Scientist: A phenylalanine flanked by leucines and charged side chains marks the strands of this site. The target is a PepSY-like domain-containing protein from a Flavobacteriales bacterium.

Target sequence: MRYVLTSLTVIASLQLLAQTTSTIAPPAIAKAHLAQTYPKATVKEWNQGTKLFRAEFTLKGEKHTAVYTTEGAWVRTEHDIKKDELPGTIARALKASKFGAWKIEDVEEHATPEVASLFKVKLESEKEKAELFFLPDGQLLKEEVRARKVKVKVNKGEGDL

Starting minibinder, 63 residues: QQQEEDDFIKALKLALKGMDPETARRYMRLIFNIHRFQLLERQDEEERRREEEEDDEFDEEEQ

Computed backbone of the complex, before any changes:
């Protein structure tokens, strides 16, 4: 009786190695930048996406997130701030804009390679949300408006299908 | 699509108004990088959402 080796199983191992994304250490360049730029930071953790690395840390008890490319280039550092910490210049510009009646959902101060201070304001209305980017003097650099995501659920009622 | 391009062009014109060329180039880089990295963040968020949906489907199939 001959050995019949039906081996359909040899093939998939190489692709699994390429898909382990959650455990990859952040680039040494990114760690060096964080340590050099924020020497008193208490780093909580590094999180990896497929496109970006994020380091969560505290500085003087306030939450920050440094963002890097997968090559280790610094993208920005985010600092969560309270709504009342928004500069008065920006608060006035926002009130005078078409978003003046929208609800402020979130405010961040960003440091970037291009500017030391940039403010991101997340806003929403009943059906839309917006992200606005301001310079400290109140100049609006960028806005993006999108419909709010509504998760569509199919109600299987008595209707004719 | 056309409205997103119009909004982007408006933002560039506002940002560049009355600036010297060096400052204008720096802010143009900033605006383009904000846009680029927003797109990358959405890709990361979408990939995480797809992985969660695959896990949910697997759990339903299991039993």

Colleague: Every structure and binding outcome here is computed, not measured. The binder lays its second helix across the target's strands and loops. Each variant is compared with its parent, the best design so far.

Scientist: What do the binder swaps A15S, Q38L and E41P do? Ala15's backbone hydrogen-bonds to target Gln139, Gln38 to target Glu131, Lys142 and Glu144, and Glu41 salt-bridges target Arg54 and Arg76.

Colleague: Predicted binding is far weaker, with no reliable pose. Lost polar bonds and a proline disrupting the helix could both contribute.

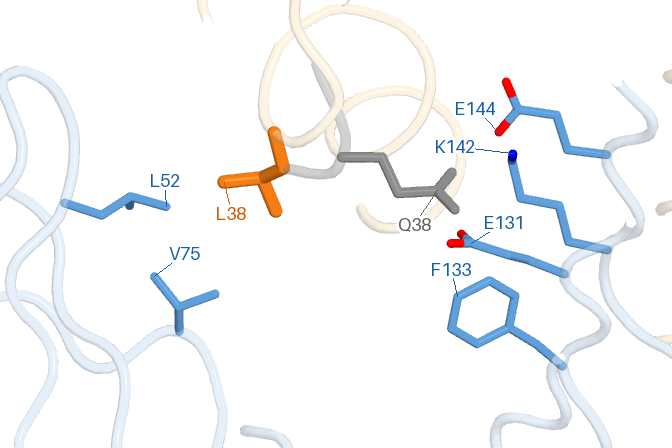
Q38L overlaid on the parent's pose near target Glu131, Lys142 and Glu144, with the old side chain gray, the new orange and target residues blue. Here and below, any dashes link polar atoms that lie close in one sampled model; a bond that most other predictions lack is treated as absent in the text.

Scientist: And Y27W, L40D and D44F? Tyr27 touches target Val115 and Leu135. Leu40 rests on the target's Thr50–Leu52 loop, whose backbone Asp44 hydrogen-bonds.

Colleague: This ranks worse, and its placement is uncertain. Phenylalanine's inability to make those bonds may matter.

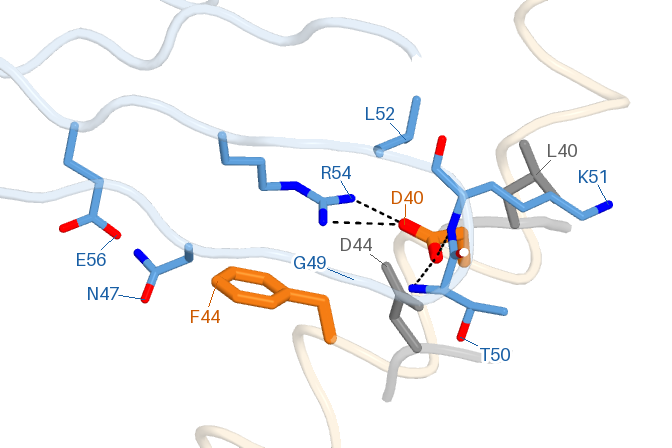
L40D and D44F beside target Thr50, Lys51 and Leu52.

Scientist: What about M19L, Y27F and E41V? Met19 grazes target Gln139, while Tyr27 and Glu41 have the contacts just described.

Colleague: A large predicted loss, without a dependable pose. Removing Glu41's salt bridges is again a suspect.

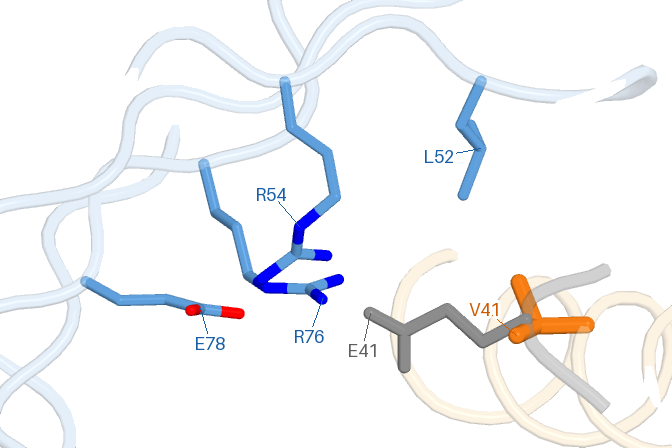
E41V overlaid on the parent's pose near target Arg54 and Arg76.

Scientist: F37Y, E41H and Q43R? Alongside Glu41's bridges, Phe37 covers target Leu52, Thr69 and Val75, and Gln43 touches target Lys51.

Colleague: They are predicted to impair binding. The pose shifts, Tyr37 misses target Thr69, and Arg43 finds no steady partner. His41 hydrogen-bonds to target Arg54, probably a poor substitute for charge pairing.

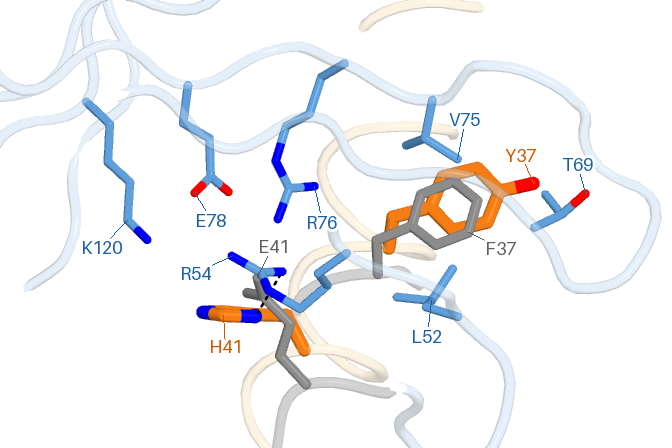
F37Y and E41H near target Leu52, Arg54 and Val75.

Scientist: L14Y, N33H and I34L? Leu14 has no steady contact, Asn33 hydrogen-bonds to target Glu114, and Ile34 meets target Leu118, Phe133 and Lys142.

Colleague: Predicted binding is weaker. Tyr14 reaches target Leu140 and His33 bonds to target Val75's backbone, but Leu34 loses Lys142. Packing lost elsewhere may outweigh the additions.

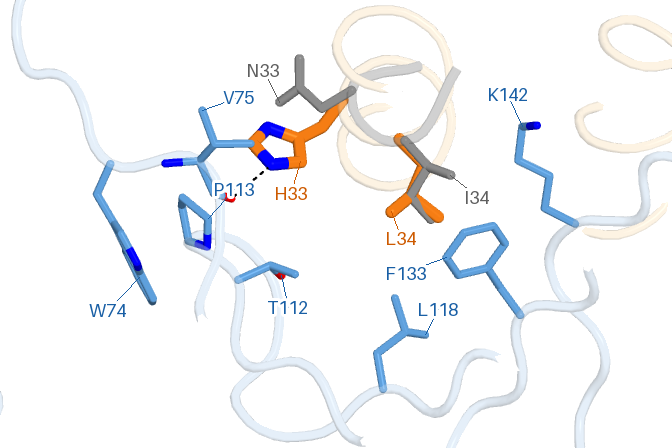
I34L and N33H near target Val75, Leu118 and Phe133.

Scientist: How about A15T, N33Y and D44Y, where the old residues bond to target Gln139, Glu114 and the Thr50 loop?

Colleague: It ranks far worse and has no trustworthy pose. Bulky rings may fit poorly where small polar groups sat.

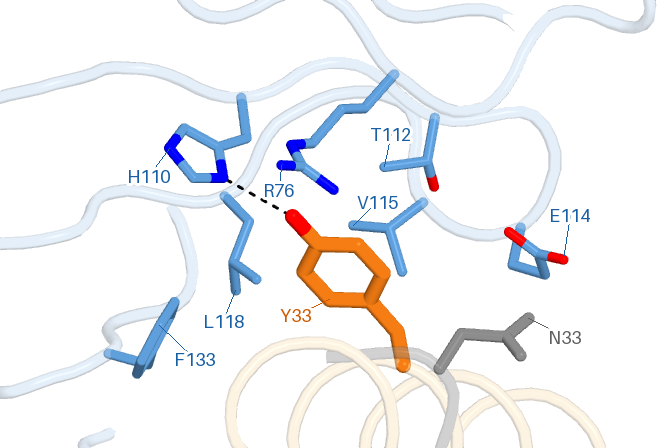
N33Y near target Thr112, Glu114 and Val115.

Scientist: And A15N, D44E and E62D? Ala15 and Asp44 make those same bonds, and Glu62 has no steady partner.

Colleague: A predicted gain, so this becomes the parent. Glu44 keeps the loop's backbone bonds and adds a salt bridge to target Arg54. Its longer reach is the likely reason, since Asn15 only brushes Gln139 and Asp62 stays free, though no swap is isolated.

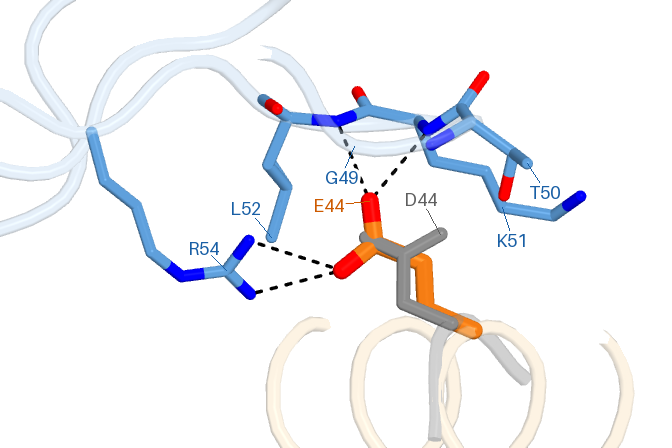
D44E beside target Thr50, Lys51, Leu52 and Arg54.

Scientist: L14W, F37W and R42G? Leu14 now touches target Leu141, Phe37 covers the target's Leu52 patch, and Arg42 salt-bridges target Glu144.

Colleague: This ranks worse. Trp37 keeps the patch, Trp14 only skims the target, and Gly42 loses the bridge. Glycine may also loosen the helix.

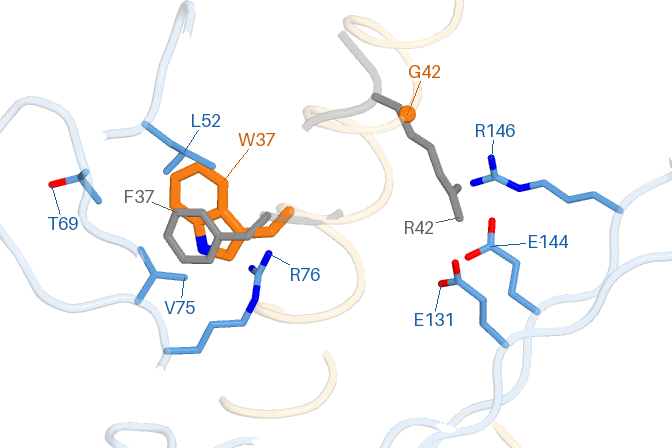
F37W and R42G near target Leu52, Val75 and Glu144.

Scientist: A11I, K13R and Y27V? The backbones of Ala11 and Lys13 pair with target Glu143 and Leu141, and Tyr27 meets target Val115 and Leu135.

Colleague: Predicted binding is about unchanged. Ile11 and Val27 merely graze Leu141, and Arg13 disengages, suggesting the old contacts are dispensable.

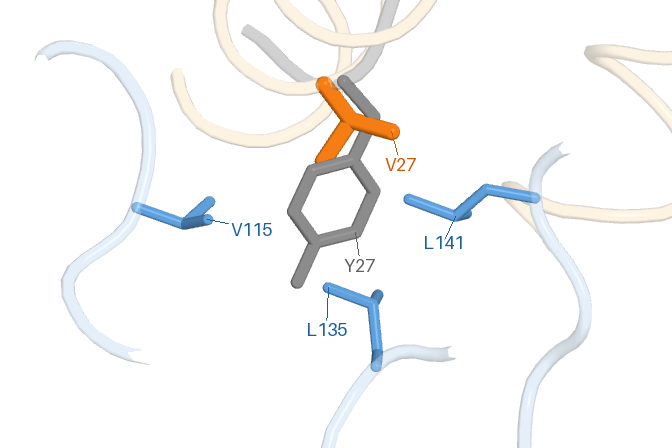
Y27V near target Val115, Leu135 and Leu141.

Scientist: What of K13E, L14K and N33K? Lys13 and Leu14 adjoin target Leu141, and Asn33 bonds to target Glu114.

Colleague: A predicted loss. Lys33 salt-bridges Glu114, but positions 13 and 14 detach, and packing against target Lys51 and Thr69 thins, perhaps outweighing the bridge.

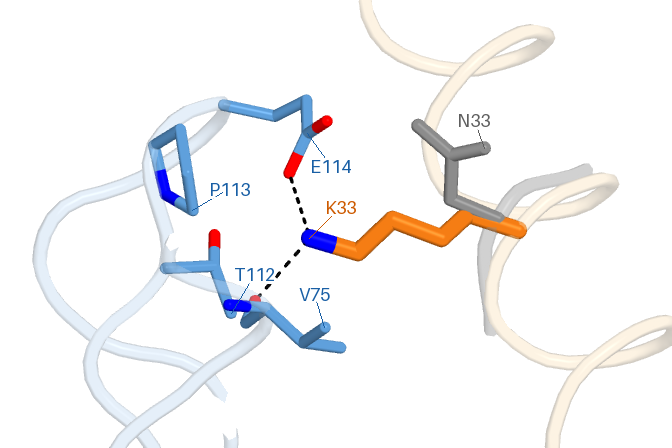
N33K near target Val75 and Glu114.

Scientist: R26Y, I31F and Q43Y? The old residues contact target Glu114, Leu141 and Lys51, respectively.

Colleague: Modelled binding weakens. The rings keep those partners, and Phe31 adds target Lys142, but binder Tyr27 and Leu30 lose some packing. Extra bulk may unsettle the neighbours.

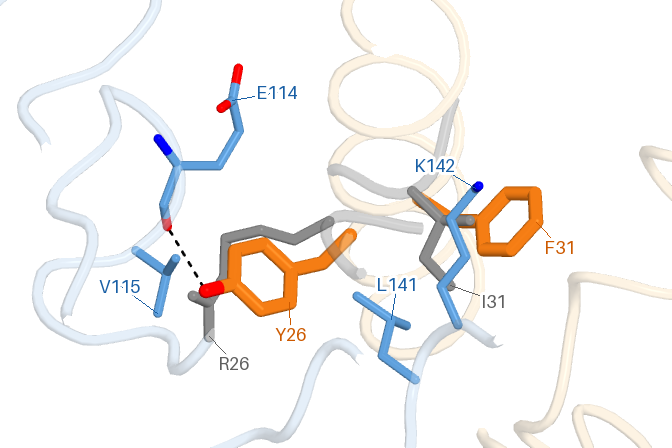
R26Y and I31F near target Glu114, Leu141 and Lys142.

Scientist: And R26Y with N33A and R42K? Arg26 and Asn33 bond to target Glu114, and Arg42 bridges to target Glu144.

Colleague: It ranks about level. Tyr26 grazes Glu114, Ala33 rests against it, and Lys42 has no steady contact. New contacts from binder Phe8, Asn15 and Tyr27 may compensate.

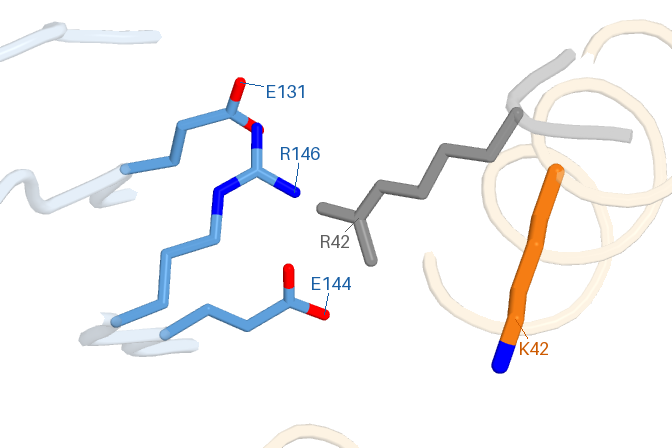
R42K near target Glu144 and Arg146.

Scientist: Y27G, F37K and E41Y? Tyr27 and Phe37 cover largely nonpolar patches, and Glu41 pairs with target Arg54 and Arg76.

Colleague: Predicted binding drops sharply, leaving no reliable pose. Giving up aromatic packing and charge pairing together is a plausible cause.

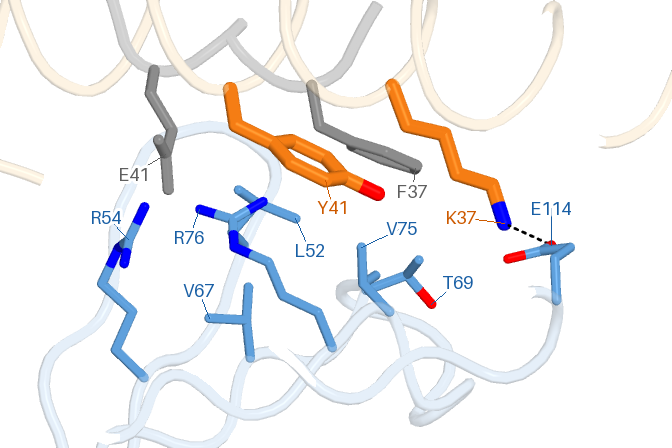
E41Y and F37K near target Leu52, Arg54 and Arg76.

Scientist: M19W, Y27F and E41K? The old residues lie by target Gln139, Leu135 and that arginine pair, respectively.

Colleague: This ranks far worse, with its placement unresolved. Lysine would probably be repelled by the arginines.

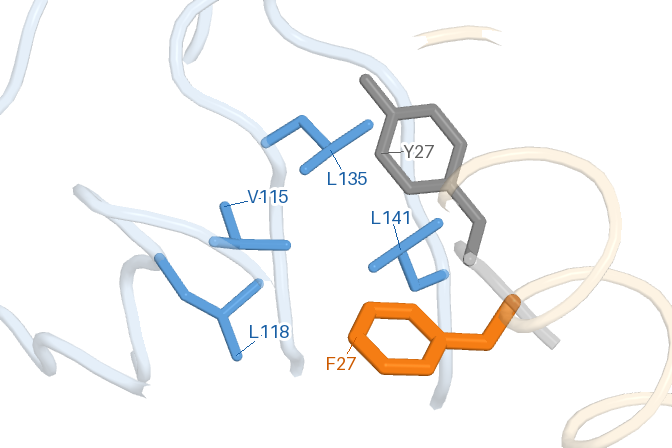
Y27F near target Val115, Leu135 and Leu141.

Scientist: How do A11Q, L14E and L30I fare? Ala11 meets target Lys142 and Glu143, Leu14 target Leu141, and Leu30 target Thr112, Glu114, Val115, Leu118 and Leu141.

Colleague: They are predicted to improve binding and are carried forward. Gln11 bonds to Glu143's backbone, Glu14 is free, and Ile30 keeps Glu114, Val115 and Leu141. Binder Phe8 now touches Lys142, and binder Asn15 bonds to Leu141's backbone. The first helix may sit better, although similar contacts accompany the level ranking of R26Y, N33A and R42K.

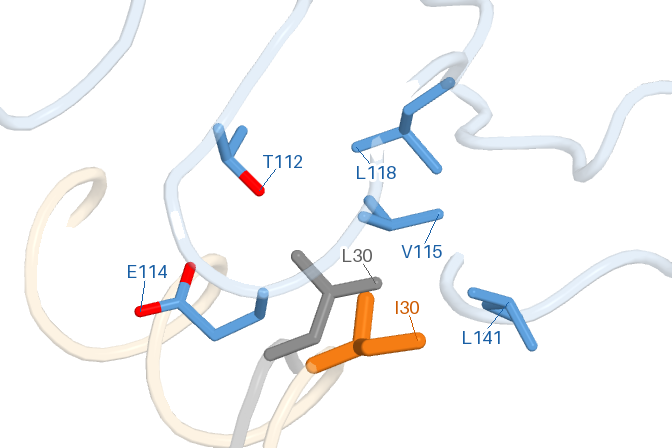
L30I near target Glu114, Val115 and Leu141.

Scientist: M19Y, H35N and E44M? Met19 skims target Gln139, His35 touches target Lys142, and Glu44 holds the target's Thr50 loop and Arg54.

Colleague: The predicted loss is large. Tyr19 bonds to Gln139 and Asn35 keeps Lys142. Met44 lies against the loop without the hydrogen bonds or salt bridge, likely the main cost.

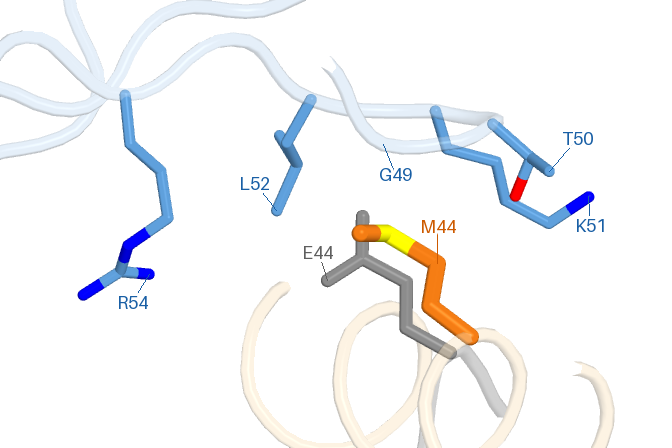
E44M beside target Lys51, Leu52 and Arg54.

Scientist: I30L, N33Q and Q38H? Ile30 sits by target Val115, Asn33 bonds to target Glu114, and Gln38 to target Glu131, Lys142 and Glu144.

Colleague: Predicted binding is much weaker. Leu30 regains target Leu118, but Gln33 disengages and His38 keeps only Glu144. The thinner hydrogen-bond network may be responsible.

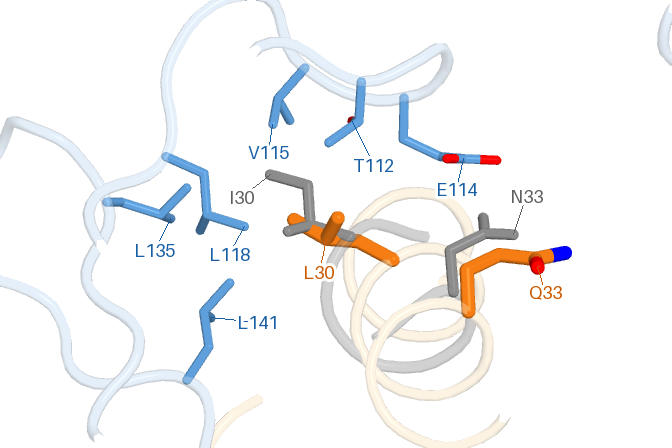
I30L and N33Q near target Glu114, Val115 and Leu118.

Scientist: E4R, E60D and E61D? Glu4 brushes target Arg146, and the others lack steady contacts.

Colleague: The ranking hardly moves. Arg4 just grazes target Glu144 and both aspartates stay free, so these positions seem peripheral.

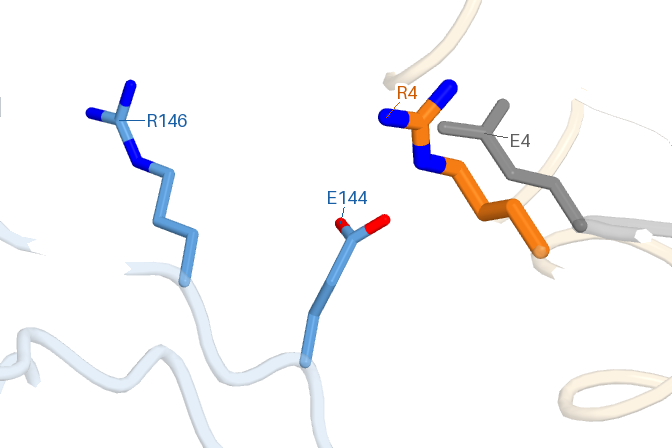
E4R near target Glu144 and Arg146.

Scientist: And I34M, H35Q and F37L? Ile34 lies on the target's Phe133 patch, His35 on target Lys142, and Phe37 on target Leu52, Thr69 and Val75.

Colleague: It ranks far worse. Met34 adds target Leu141, Gln35 bonds to Lys142, and Leu37 trades Thr69 for target Arg76. Binder Gln38 loses its bond to target Glu131. That and the missing ring may matter, but the contacts don't fully explain so large a drop.

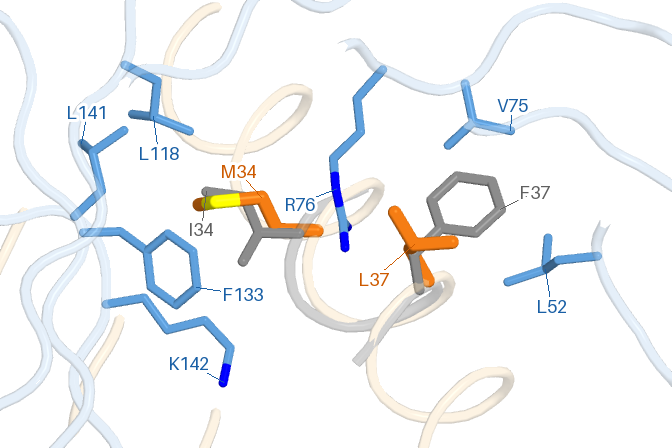
I34M and F37L near target Leu52, Val75 and Phe133.

Scientist: Which design is best overall?

Colleague: The one carrying A11Q, L14E, A15N, L30I, D44E and E62D. It ranks far better than the start, with moderate confidence in its predicted interface.

Final sequence: QQQEEDDFIKQLKENLKGMDPETARRYMRIIFNIHRFQLLERQEEEERRREEEEDDEFDEEDQ

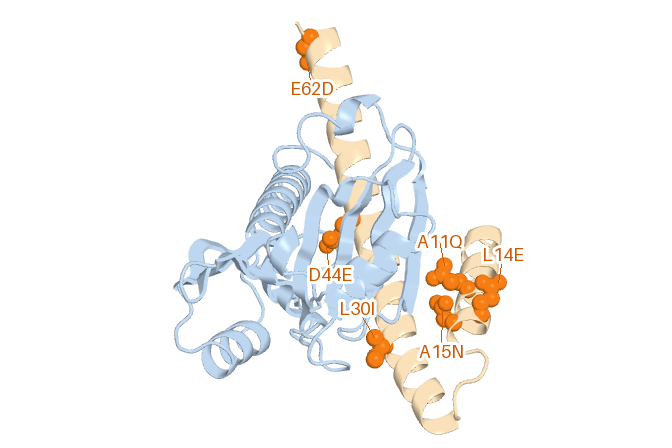
The final complex, with the target pale blue, the binder pale orange and side chains that differ from the start as orange spheres.

Scientist: What does this target want from a binder?

Colleague: The swaps come in groups, so individual roles are inferred. The predictions favor glutamate at binder position 41, facing target Arg54 and Arg76, and at 44, reaching both Arg54 and the Thr50 loop's backbone. They favor isoleucines at 30, 31 and 34 over target Val115, Leu118, Phe133 and Leu141, phenylalanine at 37 over target Leu52 and Val75, and glutamine at 38 linking target Glu131, Lys142 and Glu144.

Binder position 27 and the chain's ends appear more tolerant. The predictions disfavor variants that remove either key acid, put proline or glycine in the contact helix, or add bulk at the expense of neighbouring contacts.